User: A phenylalanine on a helix, with acidic residues close by, is the landmark of this site on a DUF6980 domain-containing protein from Frankineae bacterium MT45. The binder is a nanobody, and numbering runs sequentially along each chain, with no antibody scheme.

Target: MSDEPPHMCEGMARALADLDVPVLYFDRFREYSIRVEDGGSASLAIEYCPFCGIELPSSLRVQWFDRLDQLGLEPESSALPLDLRTGAWWRRPPEPSGR

Starting nanobody: QVQLVESGGGLVQAGGSLKVSCAASGRSSYIEIMAWFRQAPGKEREFVSGISKDGRTGYADSVKGRFTISRDNTKNTVSLQMDSLKPEDTAVYYCAAALRDYLNIDREKRYHYWGQGTQVTVSS

Computed backbone of the complex, before any changes:
């Protein structure tokens, strides 16, 4: 499976590659954002591509936390499955129910 | 999982004041935005006020200047001080939380976690 962001128009690709442009993509949550330049790590999520105008894929941050709740895990747990540390968990088809 | 519990609702006369509070528990350290929405009978739920973890606030036009939101990040609580209350402010007030900051924090779809609500009634 590709590790590329699901939306990569020419403008977005240039922006994500340019360290001076504060557009970010976080693959674990499939989430696009704009960095807040306050010296910290704050950012603001966006829903539309500022370069081509299309609606971006929705963030999966809530779904990720819901998955952790189902597993009884904390985000910092050493038992966190490797696929939940990257975008693998949302790129892989859901596993069949064990029942 | 985040649990939100509102408190402080009640009956107050027009022109009076009331403070509602909301306590977050569970995964509450991951909350970026806390907000208040309200719903009067027969109306859609509407944004009242919100506050980000870094203190950026927003207010609905109808409450601006009368309501003040505040947040304690150590206790993961949000409070809404409501002054100069009007009968039109009568509603169930809901606490809501989002795990992500957005510039437009007045959109209901941003909020995944909701309290059960507290009734505020303003008599004429």
């Amino acid at each position: 499976m590709s590790d590329e962001p699901p939306h990569m128009c020419e403008g977005m690709a240039r922006a994500l590659a340019d360290l001076d442009v504060p557009v970010l993509y976080f693959d674990r949550f499939r989430e696009y954002s704009i960095r807040v330049e306050d010296g910290g790590s704050a950012s603001l999520a966006i829903e539309y591509c500022p370069f081509c105008g299309i609606e971006l894929p929705s963030s999966l941050r809530v779904q990720w936390f819901d998955r952790l709740d189902q597993l009884g895990l904390e985000p910092e747990s050493s038992a966190l499955p490797l696929d939940l540390r990257t975008g693998a968990w949302w790129r892989r088809p859901p596993e069949p129910s064990g029942r | 999982q985040v649990q939100l519990v509102e408190s402080g609702g009640g009956l107050v006369q027009a022109g009076g004041s009331l403070k509602v509070s909301c306590a977050a528990s569970g995964r509450s350290s991951y909350i970026e935005i806390m907000a208040w929405f309200r719903q009067a009978p027969g109306k859609e739920r509407e944004f009242v006020s919100g506050i980000s973890k870094d203190g950026r606030t927003g207010y609905a036009d109808s409450v601006k200047g009368r309501f003040t939101i505040s947040r304690d990040n150590t206790k993961n609580t949000v409070s809404l001080q409501m002054d100069s209350l009007k009968p039109e402010d009568t509603a169930v007030y809901y606490c809501a939380a989002a795990l992500r900051d957005y510039l437009n924090i007045d959109r209901e779809k941003r909020y995944h976690y909701w309290g059960q609500g507290t009734q505020v009634t303003v008599s004429s």

Reply: All structures and binding effects here are computed, and none has been tested experimentally. Each step edits the working design, the best nanobody so far, and is compared with it.

User: The first step pairs p.Arg27Leu in CDR1 with p.Lys109Tyr in CDR3. Arg27 lies against target Phe65, forms salt bridges with Asp69 and Glu74, and hydrogen-bonds to the Leu73 backbone. Lys109 pairs with target Glu47. How would you describe the impact on binding?

Reply: Negative, most likely. The variant has no reliable modelled pose. Both edits remove a positive charge facing acidic target residues, a plausible cause, though their shares can't be separated.

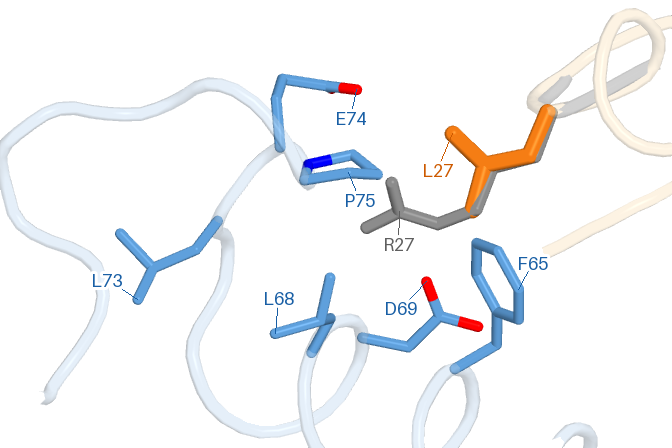
The p.Arg27Leu variant is overlaid on the earlier pose near target Phe65, Asp69 and Glu74, with the old side chain gray, the new one orange and target residues blue. The close-ups each come from a single predicted structure, whose polar contacts are dashed; some don't hold up in repeat predictions, and the text doesn't count them.

User: Gain, loss or no change from p.Lys109Asn alone, at the residue that pairs with target Glu47?

Reply: A predicted loss, with no dependable pose. Asparagine is shorter and neutral, so it cannot form a salt bridge, which suggests this charge pair matters.

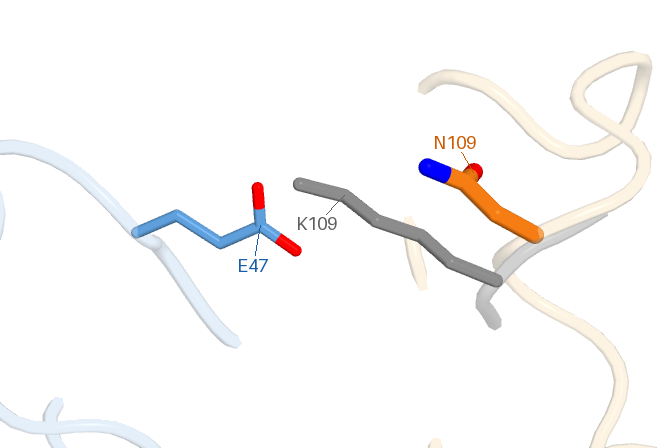
The p.Lys109Asn edit is shown with target Glu47.

User: Tyr102 in CDR3 rests against target Ala45 and Glu47. True or false: the p.Tyr102Leu variant binds less tightly than the working design.

Reply: True, it is predicted to bind less tightly. Its placement is uncertain, but leucine may be a poor substitute for a broad, flat ring on this target loop.

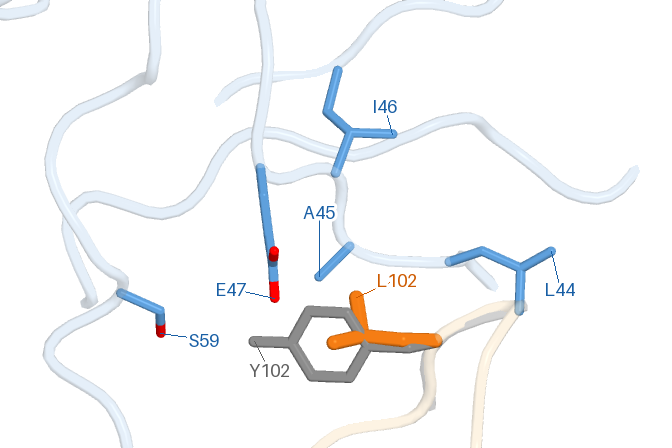
The p.Tyr102Leu edit is shown with target Leu44, Ala45 and Glu47.

User: His112 in CDR3 touches target Val62. Rate p.His112Leu: helps, hurts or neutral?

Reply: It hurts, by prediction, and no clear pose emerges. Leucine seems a natural partner for valine, so that contact doesn't explain the result.

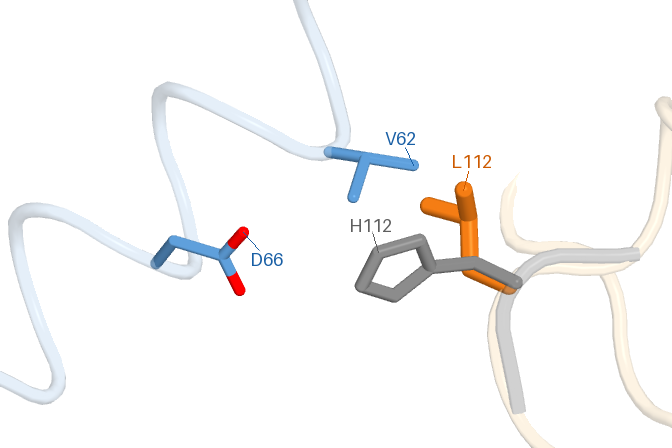
The p.His112Leu variant is overlaid on the earlier pose near target Val62 and Asp66.

User: I only have budget for variants that improve binding. Does p.Tyr30His with p.Tyr102Met qualify? Tyr30 in CDR1 touches target Phe65 and Pro75 and hydrogen-bonds to Glu76, while Tyr102 meets target Ala45 and Glu47.

Reply: It doesn't; predicted binding goes down, and the pose is unresolved. Histidine has a shorter reach and methionine has no ring, so either edit could loosen the fit.

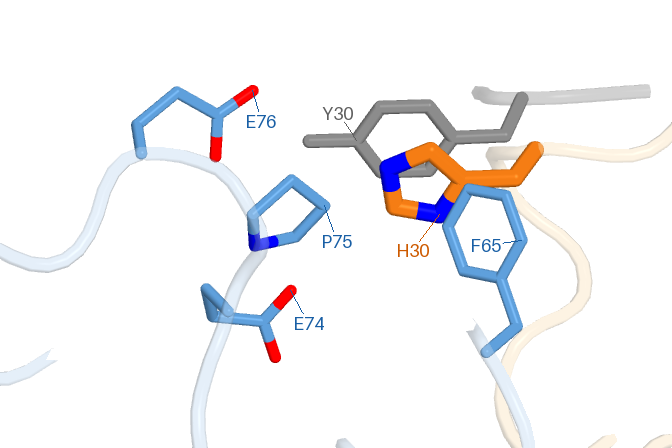
The p.Tyr30His edit is shown with target Phe65, Pro75 and Glu76.

User: Ile105 in CDR3 has no steady contact with the target. Is binding impaired by p.Ile105Leu?

Reply: Not at all; it's predicted to be enhanced, and the edit enters the working design. Leu105 makes no steady contact either, though framework Gln1 gains a hydrogen bond to target Asp66. The contacts offer no direct explanation; moving the side chain's branch point may help the loop settle.

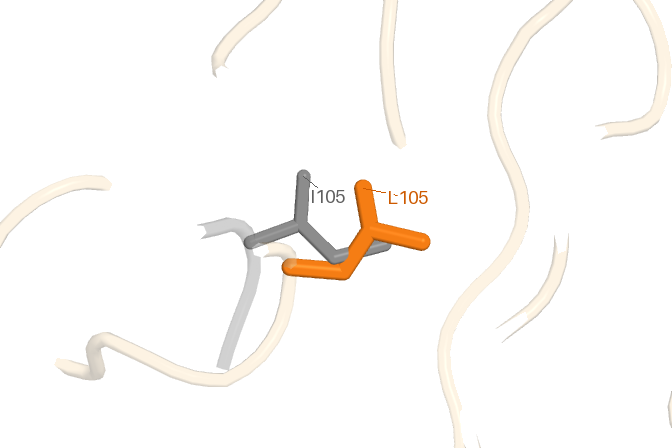
The p.Ile105Leu edit is shown, with no target residue close enough to draw.

User: Arg27 now lies against target Phe65 and Asp69, keeping its bonds to Asp69, Glu74 and the Leu73 backbone. What impact would you expect from p.Arg27Thr?

Reply: Strongly negative, most likely, with no trustworthy pose. Threonine, like the earlier leucine, lacks the length and charged tip that let arginine engage several partners at once. This time the loss traces to position 27 alone.

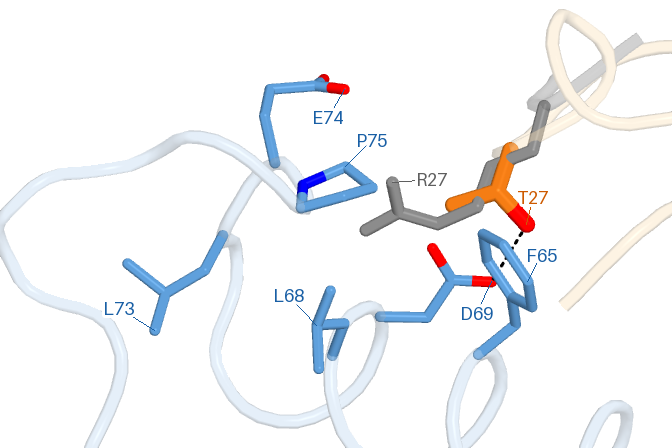
The p.Arg27Thr edit is shown with target Phe65, Asp69, Leu73 and Glu74.

User: Tyr30 currently sits against target Phe65 and Pro75. Gain, loss or no change from p.Tyr30Trp?

Reply: A loss, as modelled. Tryptophan keeps those contacts, reaches target Leu68 and Asp69, and hydrogen-bonds to Glu74. But the pose shifts: binder Asp101 gains contacts at target Ser41 and Ala42, while Arg27 leaves target Phe65 and Leu99 leaves target Arg61. The bigger ring seems to fit at its neighbors' expense.

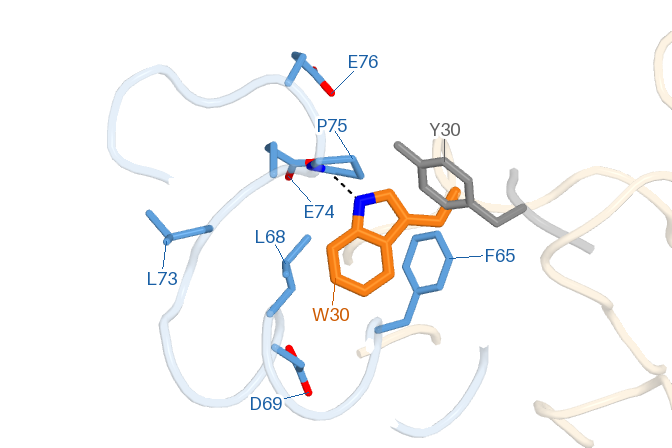
The p.Tyr30Trp edit is shown with target Phe65, Leu68, Glu74 and Pro75.

User: Leu99 in CDR3 nestles against target Arg61 and Phe65. True or false: p.Leu99Arg weakens binding.

Reply: True, according to the prediction. Arg99 still touches target Phe65 and adds a salt bridge to Asp69, but loses Arg61. Binder Arg27 also moves off target Phe65 toward Gly72. The new charge may compete with Arg27 for the same aspartate, in a spot better suited to a nonpolar residue.

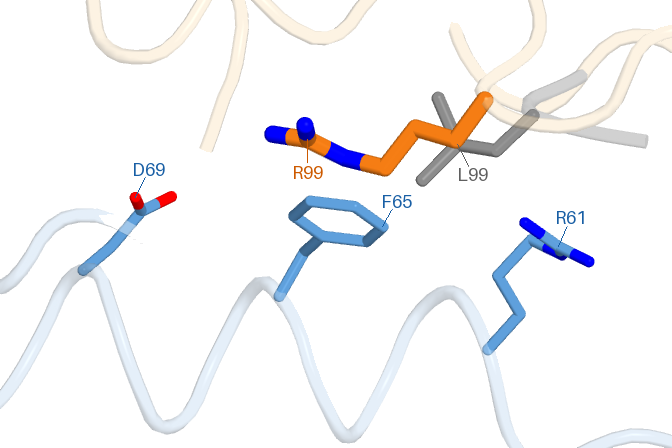
The p.Leu99Arg edit is shown with target Arg61, Phe65 and Asp69.

User: Arg100 in CDR3 forms a salt bridge with target Glu31, hydrogen-bonds to Ser43 and touches Ala45 and Arg61, despite that arginine's like charge. Does p.Arg100Asn help, hurt or do neither?

Reply: It is expected to hurt. Asn100 only grazes target Glu31 and Arg61. Any relief from repulsion apparently fails to repay the lost salt bridge, hydrogen bonds and packing.

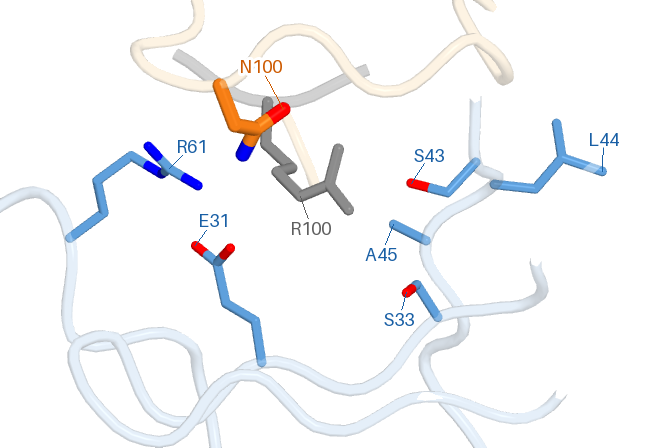
The p.Arg100Asn edit is shown with target Glu31, Ser43, Ala45 and Arg61.

User: Does p.Leu99Arg with p.His112Arg earn a place in my budget? Leu99 meets target Arg61 and Phe65, and His112 meets target Val62.

Reply: It doesn't; predicted binding falls sharply, with no settled pose. Since p.Leu99Arg alone costs less, the edit at 112 seems to add harm, perhaps by crowding more positive charge near target Arg61.

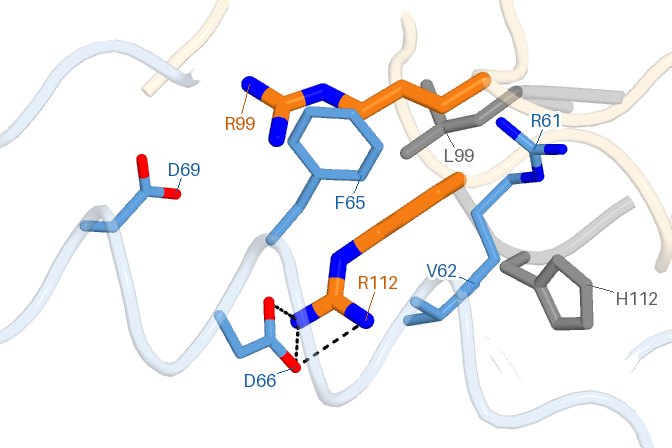
The p.Leu99Arg and p.His112Arg edits are shown with target Arg61, Val62, Phe65 and Asp69.

User: Leu103 in CDR3 touches target Leu44. Is binding impaired by p.Leu103Tyr?

Reply: No, it's enhanced in the model, and the edit is kept. Tyr103 spreads across target Val36, Ala42 and Leu44, and its backbone hydrogen-bonds to that of Ser43. Binder Asp101 gains hydrogen bonds to target Ser41 and the Ala42 backbone. Some contacts lapse, including Leu99 with target Arg61, but the firmer hold on this loop probably outweighs them.

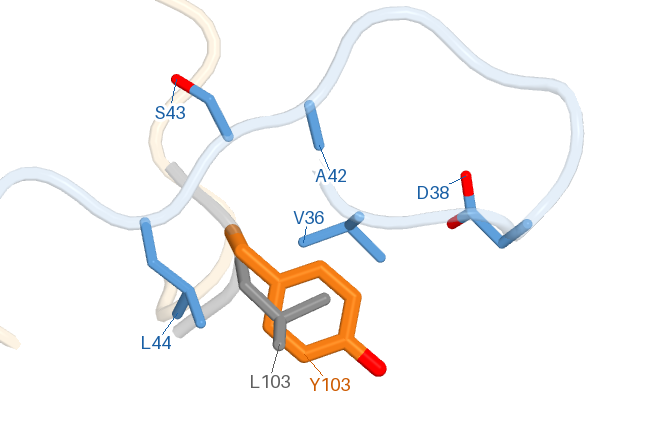
For p.Leu103Tyr, the old binder is overlaid on the new pose near target Val36, Ala42, Ser43 and Leu44.

User: Neither Ser28 in CDR1 nor Gly58 in CDR2 steadily touches the target. How would you describe the impact of p.Ser28Ala with p.Gly58Glu?

Reply: Positive, most likely, and both are carried forward. Neither new residue makes steady contact, although binder Leu99 now touches target Arg61 and Val62. The benefit is presumably indirect and can't be assigned to either edit.

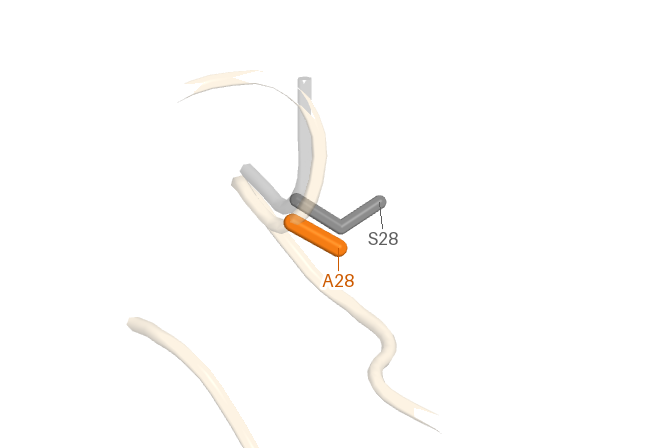
The p.Ser28Ala edit is shown, with no target residue near enough to draw.

User: In CDR3, Asn104 just brushes target Leu44, and Arg110 forms a salt bridge with target Glu47. Gain, loss or no change from p.Asn104Glu with p.Arg110Tyr?

Reply: A predicted gain, so both join the working design. Glu104 settles against target Leu44, and binder Tyr103 adds contact with target Ser43. Tyr110 gives up the salt bridge and only skims target Ala45. Closer loop packing may be responsible, though neither edit is isolated. With Lys109 still paired to target Glu47, the second bridge looks dispensable.

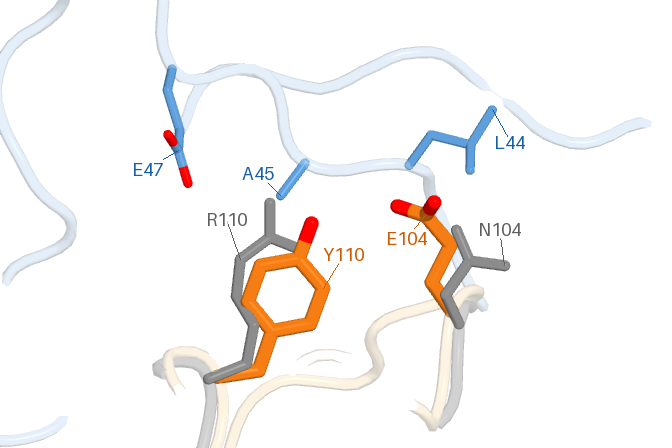
The p.Arg110Tyr and p.Asn104Glu edits are shown with target Leu44, Ala45 and Glu47.

User: Tyr30 touches target Phe65 and Pro75 and hydrogen-bonds to Glu76. Arg100 pairs with target Glu31, touches Ala45 and Arg61, and now bonds to the Tyr32 backbone. True or false: p.Tyr30Phe with p.Arg100Trp binds less tightly.

Reply: True, much less tightly in the prediction, and no convincing pose appears. Phenylalanine lacks the hydroxyl, while tryptophan brings bulk without charge. Lost polar bonds are a likely cause, but either edit could dominate.

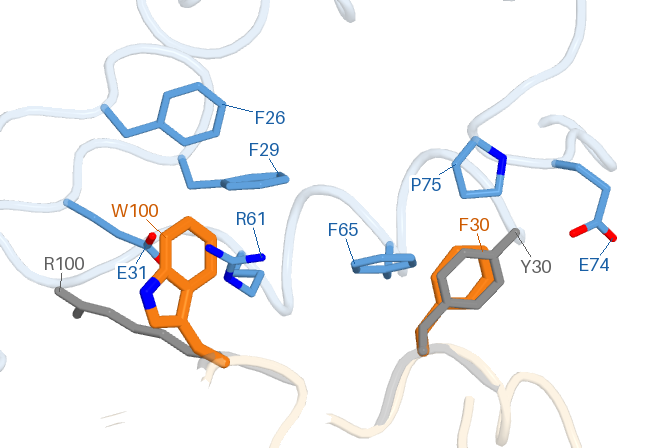
The variant with p.Arg100Trp and p.Tyr30Phe is overlaid on the earlier pose near target Glu31, Arg61, Phe65 and Pro75.

User: Tyr103 covers target Val36, Ala42, Ser43 and Leu44, with a backbone hydrogen bond to Ser43. Rate p.Tyr103Phe: helps, hurts or neutral?

Reply: It hurts badly, by prediction. Phe103 retains target Val36, Ala42 and Leu44 but loses Ser43, backbone bond included. The hydroxyl has no steady hydrogen-bond partner, so the size of the drop is not fully explained. It may help seat the ring so that the backbones align.

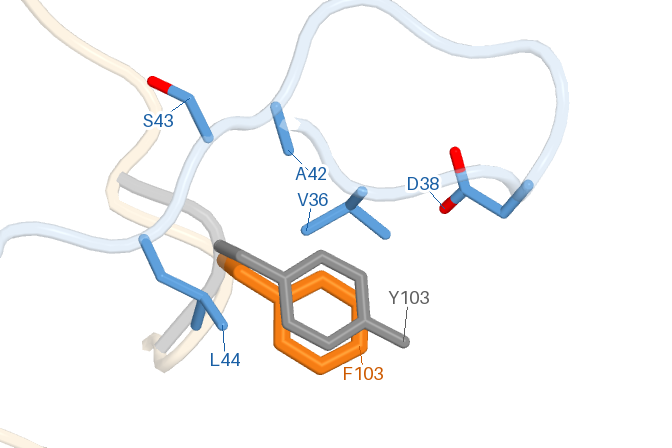
The p.Tyr103Phe edit is shown with target Val36, Asp38, Ala42, Ser43 and Leu44.

User: Asp101 in CDR3 hydrogen-bonds to target Ser41 and the backbones of Ala42 and Ser43, while His112 touches target Val62. Would p.Asp101His with p.His112Val qualify for my budget?

Reply: It wouldn't; computed binding drops steeply. Val112 still touches target Val62. His101 leaves target Ser41 and Ala42 to touch Leu44 and bond with the Ser43 and Ala45 backbones, and binder Tyr103 loses target Val36 and Ala42. That suggests a slipped grip on the loop, though the edit at 112 may contribute too.

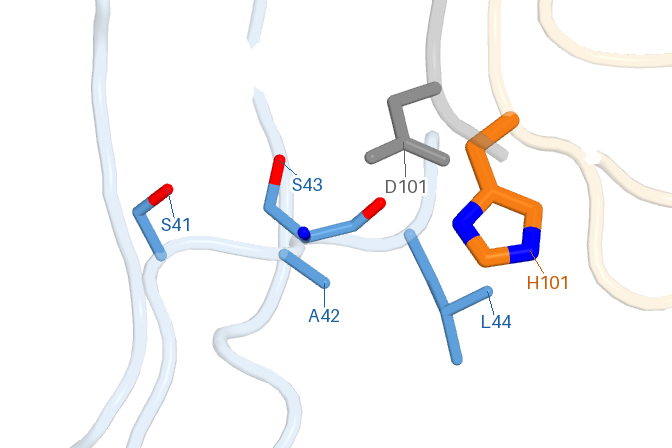
The p.Asp101His edit is shown with target Ser41, Ala42, Ser43 and Leu44.

User: Glu104 rests on target Leu44, and Tyr113 in CDR3 hardly reaches target Val62. Is binding impaired by p.Glu104Leu with p.Tyr113Trp?

Reply: Yes, impaired in the model. Leu104 keeps target Leu44 and Trp113 makes fuller contact with target Val62, but Gln1 loses its bond to target Asp66 and Tyr103 loses packing against target Ser43. The extra nonpolar surface apparently doesn't compensate, and the responsible edit is unclear.

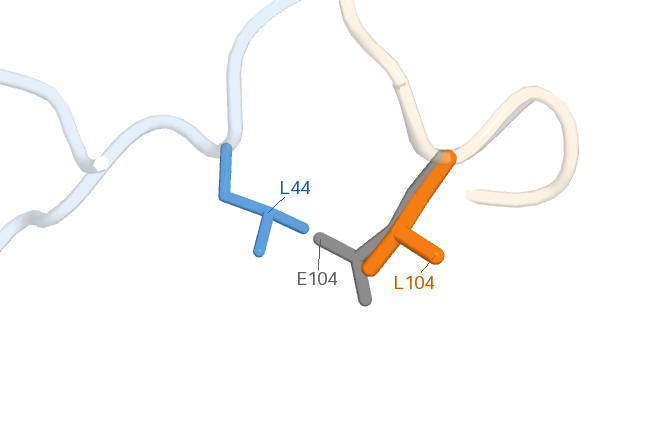
The p.Glu104Leu edit is shown with target Leu44.

User: Which design comes out best overall?

Reply: The one carrying p.Ser28Ala, p.Gly58Glu, p.Leu103Tyr, p.Asn104Glu, p.Ile105Leu and p.Arg110Tyr. It is predicted to bind far better than the start, with a confidently modelled interface.

Final nanobody: QVQLVESGGGLVQAGGSLKVSCAASGRASYIEIMAWFRQAPGKEREFVSGISKDGRTEYADSVKGRFTISRDNTKNTVSLQMDSLKPEDTAVYYCAAALRDYYELDREKYYHYWGQGTQVTVSS

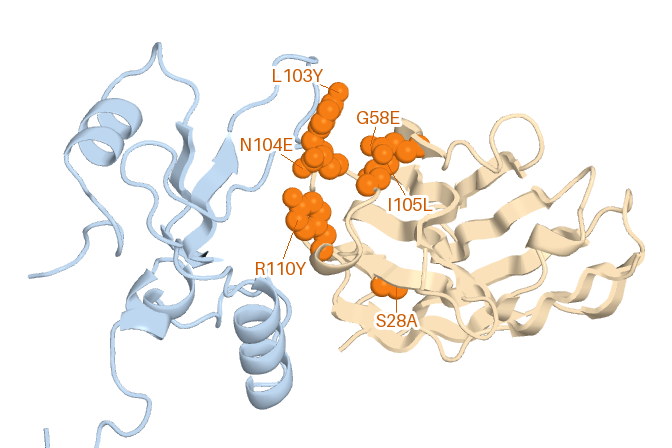
The final complex shows the target in pale blue, the binder in pale orange and side chains that differ from the start as orange spheres.

User: What does this target want from a binder?

Reply: Around target Phe65, the predictions favor a long, positive arginine at binder position 27 to reach target Asp69 and Glu74, a tyrosine at 30, and a nonpolar leucine at 99. Histidine at 112 outperforms the alternatives tried beside target Val62, for unclear reasons.

Along the target loop from Ser41 to Glu47, they favor tyrosine at binder position 103, hydroxyl included, and a tyrosine ring at 102. A small hydrogen-bonding aspartate at 101 and glutamate at 104 also appear suitable, though that evidence comes from paired edits. Arginine at 100 and lysine at 109 supply positive partners for target Glu31 and Glu47.

The predictions argue against removing those positive charges, adding arginine at 99, enlarging the ring at 30, or accepting a new contact that displaces established ones.